Scientist: A phenylalanine near the end of a helix stands out at this site on the ArsR family transcriptional regulator from a Paracoccaceae bacterium.

The target sequence is: MSRPETDHIARLSFAMGHPRRVALFDLLSARPETGNSLAALENASKIPRASLIYHLRRMESVGLVRRRAKGSSTELTLVRSALSPLKSAVASRACGTLSAGIQPPKLKVYT

The starting minibinder, 64 residues long, is: NKLVEFFRELLELAKGEDPIPPYLFKSILRIFEKDGKSKETVKKLKENEDEIEKLIKEYLEENQ

Backbone model:
Amino acid sequence: MSRPETDHIARLSFAMGHPRRVALFDLLSARPETGNSLAALENASKIPRASLIYHLRRMESVGLVRRRAKGSSTELTLVRSALSPLKSAVASRACGTLSAGIQPPKLKVYT
Amino acid sequence: NKLVEFFRELLELAKGEDPIPPYLFKSILRIFEKDGKSKETVKKLKENEDEIEKLIKEYLEENQ
């Protein structure tokens, strides 16, 4: 397992380590890919705007959310595949090598 | 136990970084619960919940 992959899985874990960010992931997963302006997400999530911006930036920093220009506005899009390394790492440790041919990533501790 | 070791490794990687939120385990569990296709993973996470939450609490107490 390369060091960049191990660091990435940890960063994904930390980014998903907050209930509001998991709720945002679920919300974006259930919504269409278009129309997710900041105002629309504030309305749908009931998360105050400052907190919403903070959590979305945390998700964007690890690639879970992408900003896209849409005409004169900016939309937020969920990158569904971005969680695959984290999900694989957890699932393989929980279930071993069930049905997956993917070797589980290994986290390194740098001491 | 591989799941507990995974969380221990995450906490070791968090040293010198921003503090790990106390909801790390619950948030990761929720990802799989919403997936709907990960029932065995959810079962295994729940079986290890007490031990993993203990690791997180000890980490937070040591790094406040």

How do they fit together?

Colleague: Three binder helices touch the target, and the loop between the first two lies against that phenylalanine, F14. All structures and binding changes here are computed, with none measured in a lab.

Scientist: What does F6I do in the binder's first helix?

Colleague: It is predicted to be neutral, so F6 stays. The ring touches target I9, A89, V90, R93 and L107, while the smaller isoleucine reaches only A89 and R93. Binder S27 gains contact with target M16, but the contacts don't clearly explain the tolerance.

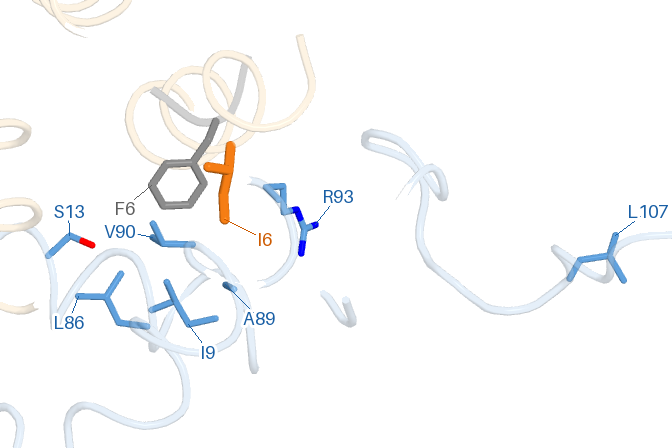
Binder F6I near target I9, A89, V90, R93 and L107, with the old side chain gray, the new one orange and target residues blue. These views use one predicted model apiece and draw its polar contacts as dashes; the text counts only contacts that most of the models share.

Scientist: And R30H, in the second helix?

Colleague: Predicted binding is stronger, and this mutant becomes the current lead. Arginine rests against target V22. Histidine keeps that contact and adds a hydrogen bond to target D26, so its compact ring probably places a polar group at a more suitable distance.

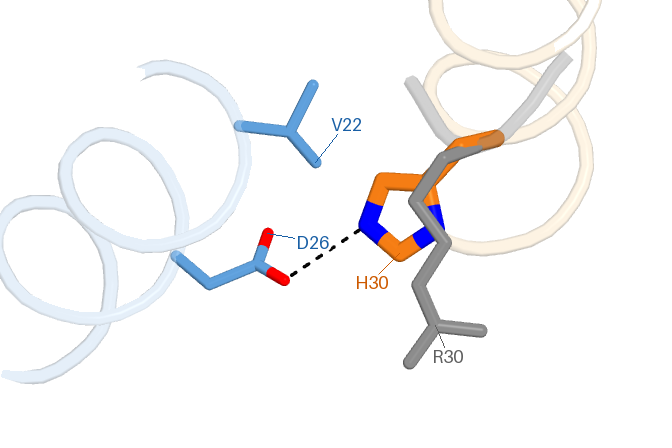
Binder R30H beside target V22 and D26.

Scientist: What about S27H, a turn earlier?

Colleague: It comes out behind in the prediction, and serine stays. Both side chains hydrogen-bond to the backbone of target M16, but histidine also meets target G17, H18, P19 and V22. Binder L13 loses target T6, and binder Y23 loses target H18, suggesting that the extra bulk shifts the fit.

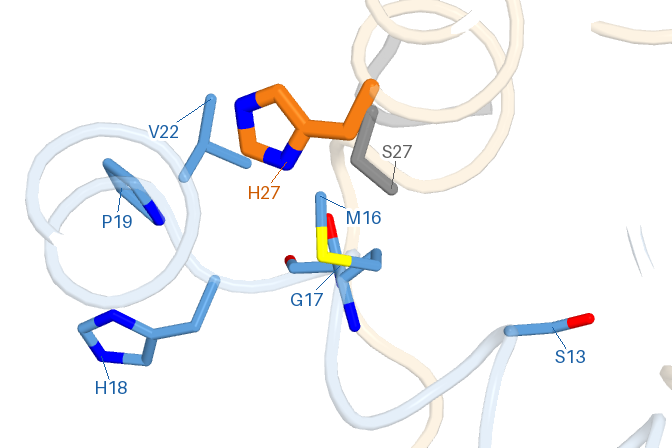
Binder S27H with target M16, G17, H18, P19 and V22.

Scientist: Suppose L10I in the first helix is paired with S27D.

Colleague: The modelled interaction gets weaker, so neither is kept. Isoleucine retains leucine's contact with target A10 but loses S13. Aspartate bonds to the target backbone at H18 instead of M16, while binder Y23 and I28 lose target H18 and V90, respectively. A charge may be awkward so close to the backbone, but either mutation could be responsible.

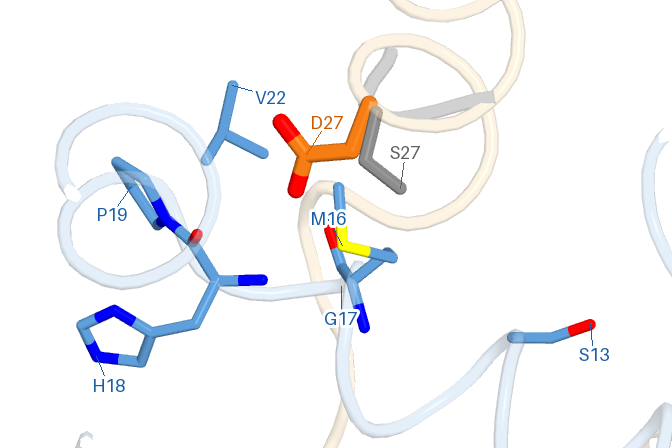
Binder S27D with target M16, G17, H18 and V22.

Scientist: How do P19Y and I20D fare together in the binder's loop?

Colleague: They are predicted to stabilize the complex, and both enter the current lead. Neither old residue has a steady contact in the preceding lead. Now tyrosine lies against target F14, while aspartate touches target H18 and P19 and makes a backbone-to-backbone hydrogen bond with G17.

Nearby, binder E17 reaches target F14. Binder D18 gains a backbone hydrogen bond with target R21 and contact with Y54, giving up its salt bridge to R58. Binder L13 and T41 lose target T6 and A94, respectively. Aromatic packing and a reshaped loop plausibly outweigh those losses, though the credit can't be divided between the mutations.

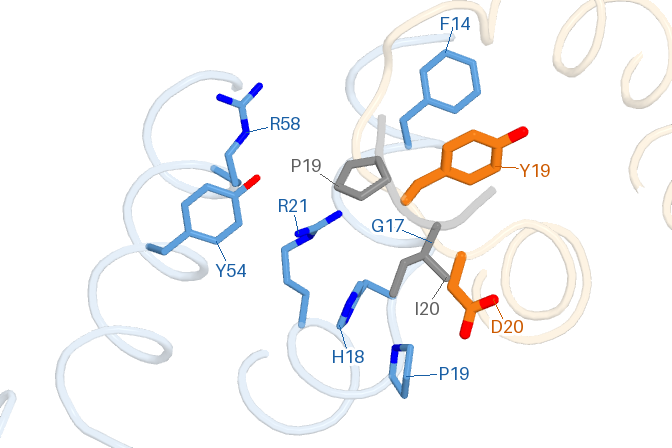
Binder P19Y and I20D with target F14, G17, H18, P19, R21 and Y54.

Scientist: What happens with L3S, near the start of the first helix?

Colleague: Predicted binding is about the same, and leucine remains. It touches target R93 and A94, whereas serine reaches only A94. Some second-helix contacts also go, but new ones may compensate, including a backbone hydrogen bond from binder K2 and a salt bridge from binder E9, both to target R93.

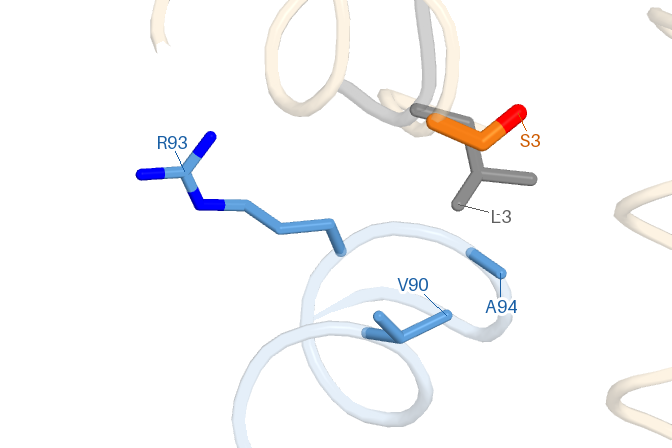
Binder L3S near target V90, R93 and A94.

Scientist: And E40D, in the third helix?

Colleague: It comes out level in the prediction and is set aside. Glutamate leans on target C95, which the shorter aspartate only grazes. That contact seems to contribute little.

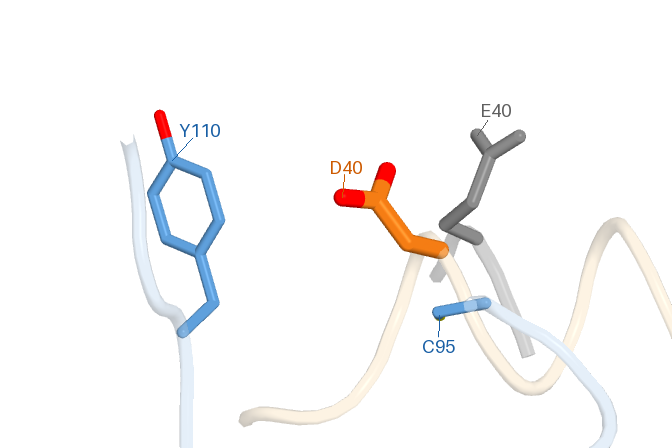
Binder E40D with target C95 and Y110.

Scientist: Back in the second helix, what does H30F do?

Colleague: The modelled interaction holds steady, so histidine stays. Phenylalanine still touches target V22 and D26 and adds F25, but cannot form histidine's hydrogen bond to D26. Extra aromatic packing may make up for the missing bond.

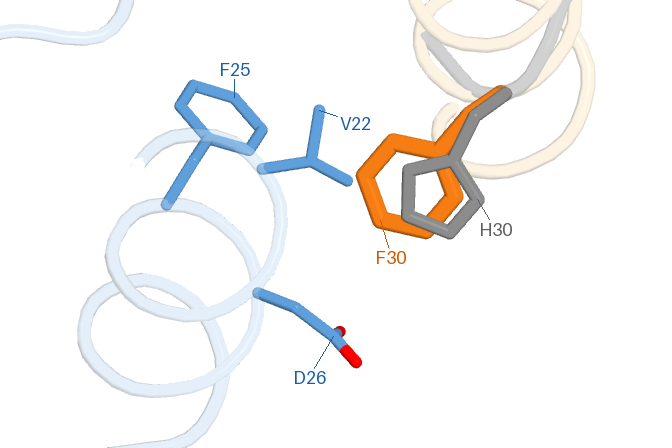
Binder H30F beside target V22, F25 and D26.

Scientist: K2E reverses a charge in the first helix. What follows?

Colleague: The reversal is predicted to be neutral and isn't carried forward. Lysine and glutamate both lie against target R93. An acid might be expected to pair with that arginine, but no salt bridge appears.

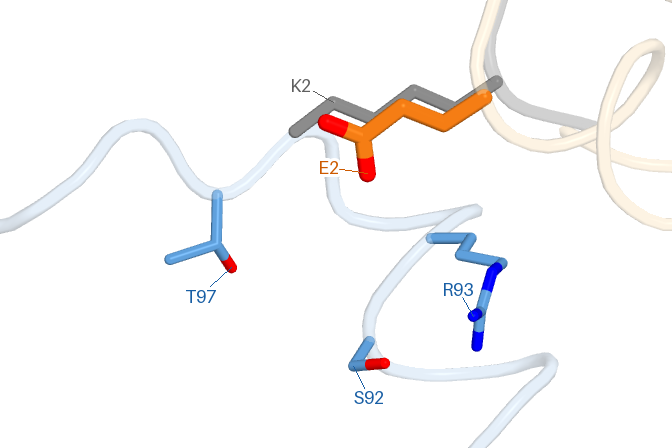
Binder K2E near target S92, R93 and T97.

Scientist: How about K44R, in the third helix?

Colleague: Predicted binding hardly moves, and the current lead keeps lysine. Both long, positive side chains touch target A94, whose methyl group offers no partner for arginine's additional hydrogen-bond donors.

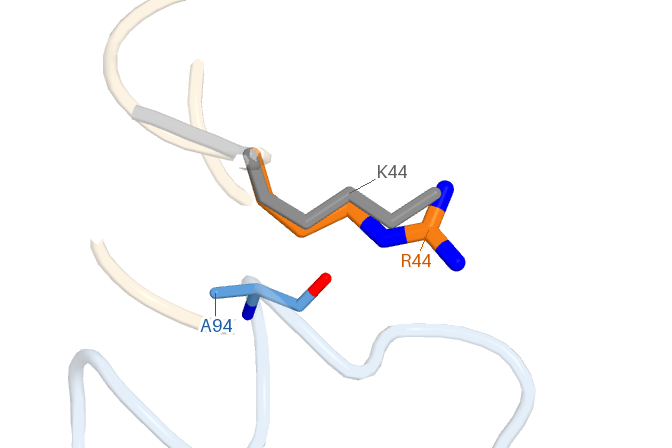
Binder K44R beside target A94.

Scientist: What does L13K do in the first helix?

Colleague: This mutant comes out ahead in the prediction and becomes the current lead. Leucine only brushes target A10, F14 and L107. Lysine lies along A10 and forms a salt bridge with target D7, and binder D18 gains another with target R21. The position seems to suit a flexible carbon chain whose positive tip can reach the acid.

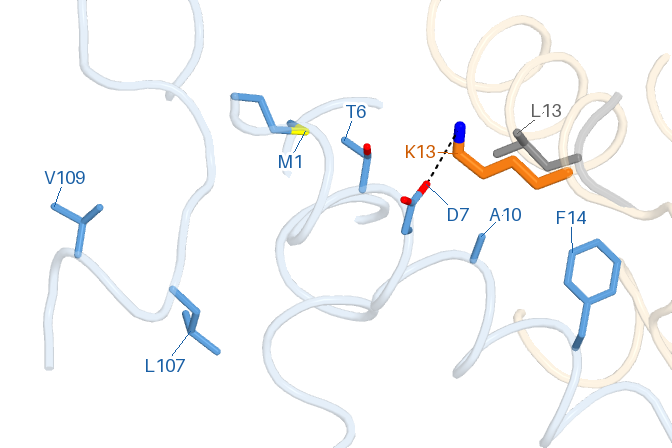
Binder L13K with target D7, A10, F14 and L107.

Scientist: And D20N, in the loop?

Colleague: It is predicted to be deleterious, so aspartate stays. Asparagine preserves the backbone bond with target G17 and the contacts with H18 and P19. Elsewhere, binder Y23 loses target G17, and target F14 exchanges its contact with binder L24 for one with K13. The negative charge may matter, but the residue's own contacts don't explain the result.

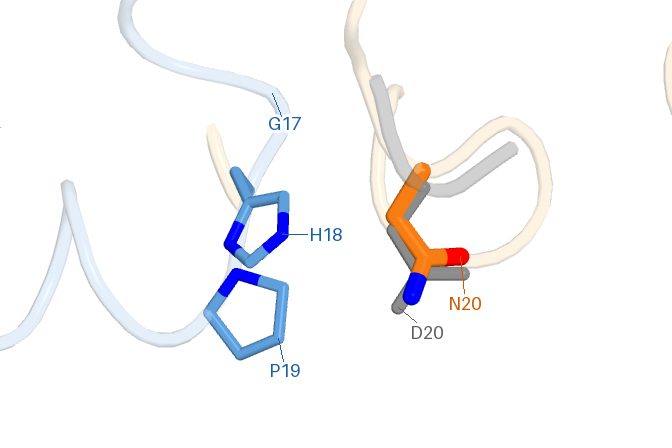
Binder D20N beside target G17, H18 and P19.

Scientist: What if Y19A in the loop is combined with S27M in the second helix?

Colleague: Predicted binding is much weaker, and both are dropped. Alanine still touches target F14, though without a ring. Methionine spreads across target S13, M16, G17 and V22 but lacks serine's hydrogen bond to the M16 backbone. Binder F6, K13 and D20 lose target L86, A10 and H18, respectively, although K13 gains target F14 and binder D18 pairs with target R58. Lost aromatic surface and crowding could both contribute, and this mutant can't separate them.

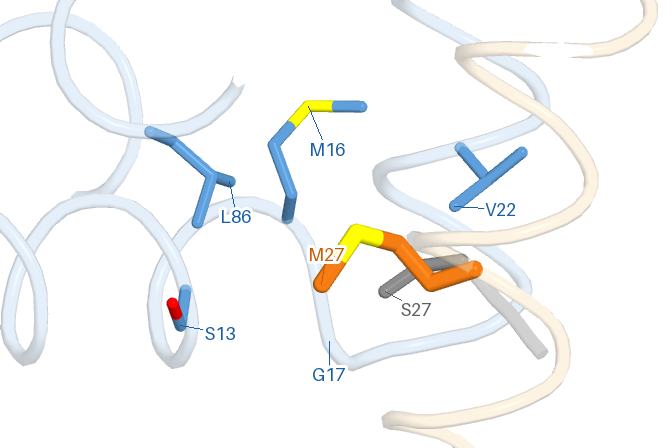
Binder S27M with target S13, M16, G17 and V22.

Scientist: What about I31V, further along the second helix?

Colleague: The prediction is essentially unchanged, and isoleucine is retained. Valine, one carbon smaller, keeps target L83 and K87 but no longer reaches M16. The salt bridge between binder D18 and target R21 also goes, so neither contact appears essential here.

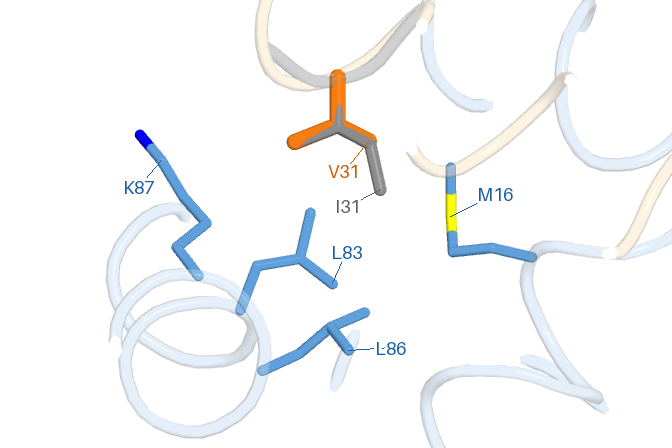
Binder I31V near target M16, L83, L86 and K87.

Scientist: How does K2H fare in the first helix?

Colleague: It ties with the current lead in the prediction, so lysine stays. Histidine touches target R93 just as lysine and glutamate do, suggesting that this contact is indifferent to charge.

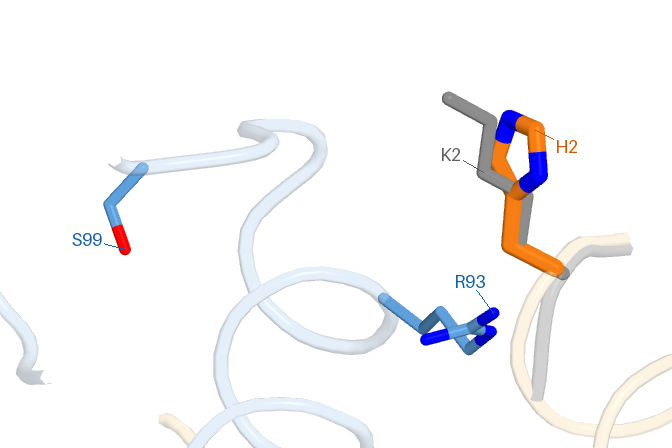
Binder K2H with target R93 and S99.

Scientist: And F6H, in the same helix?

Colleague: The mutation is predicted to be neutral, leaving phenylalanine in place. Histidine keeps target V90 and R93, loses I9 and L86, and adds a hydrogen bond to R93. That could be an even trade, although the earlier isoleucine result suggests the position is simply tolerant.

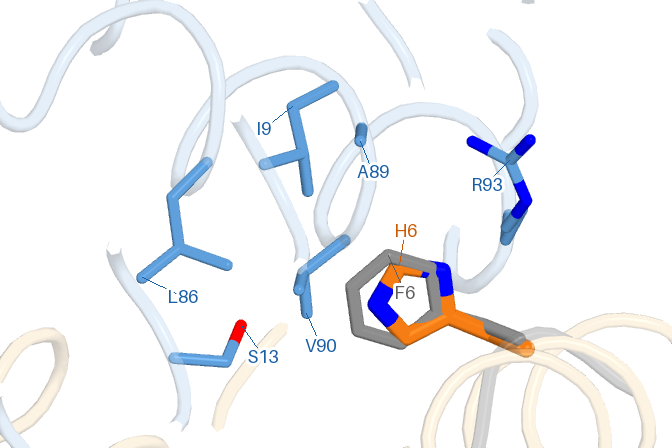
Binder F6H near target I9, L86, V90 and R93.

Scientist: Which design is best overall?

Colleague: The one carrying L13K, P19Y, I20D and R30H. Its predicted binding is much stronger than the starting design's, and its interface is modelled with confidence.

Its sequence is: NKLVEFFRELLEKAKGEDYDPPYLFKSILHIFEKDGKSKETVKKLKENEDEIEKLIKEYLEENQ

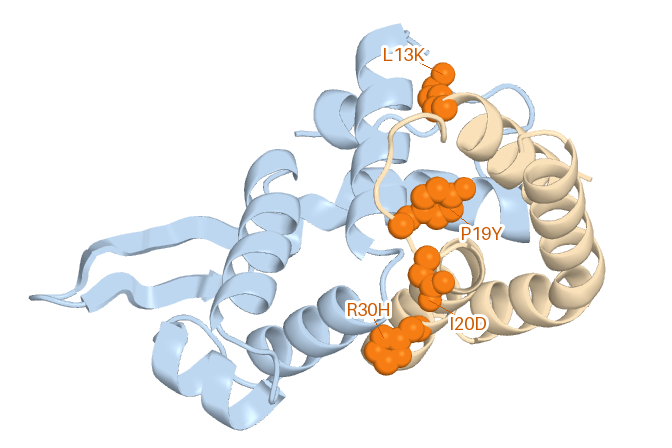
The final complex, with the target pale blue, the binder pale orange and the side chains from L13K, P19Y, I20D and R30H as orange spheres.

Scientist: So what does this target want from a binder?

Colleague: The predictions favor a loop fitted around target F14 and G17, with tyrosine at binder position 19 and aspartate at 20. Their gain is seen only as a pair, and it comes with binder D18 engaging target R21 and Y54. They also favor lysine at 13, within reach of target D7, and a ring at 30 against target V22 and D26, where histidine and phenylalanine do about equally well.

At binder position 27, they favor a small serine bonded to the backbone of target M16. Every mutant with something larger there falls behind, although only histidine is tested alone. Bulk at 27 and asparagine at 20 are therefore the changes to avoid.

Binder F6, I28, I31, F32 and L45 supply nonpolar packing along the target helix bearing L83 and V90, and binder D35 pairs with target K87. Of these, only 6 and 31 are varied, and both accept somewhat smaller side chains. The mutations at binder positions 2, 3, 40 and 44 leave predicted binding about where it is, so those positions appear to allow more freedom.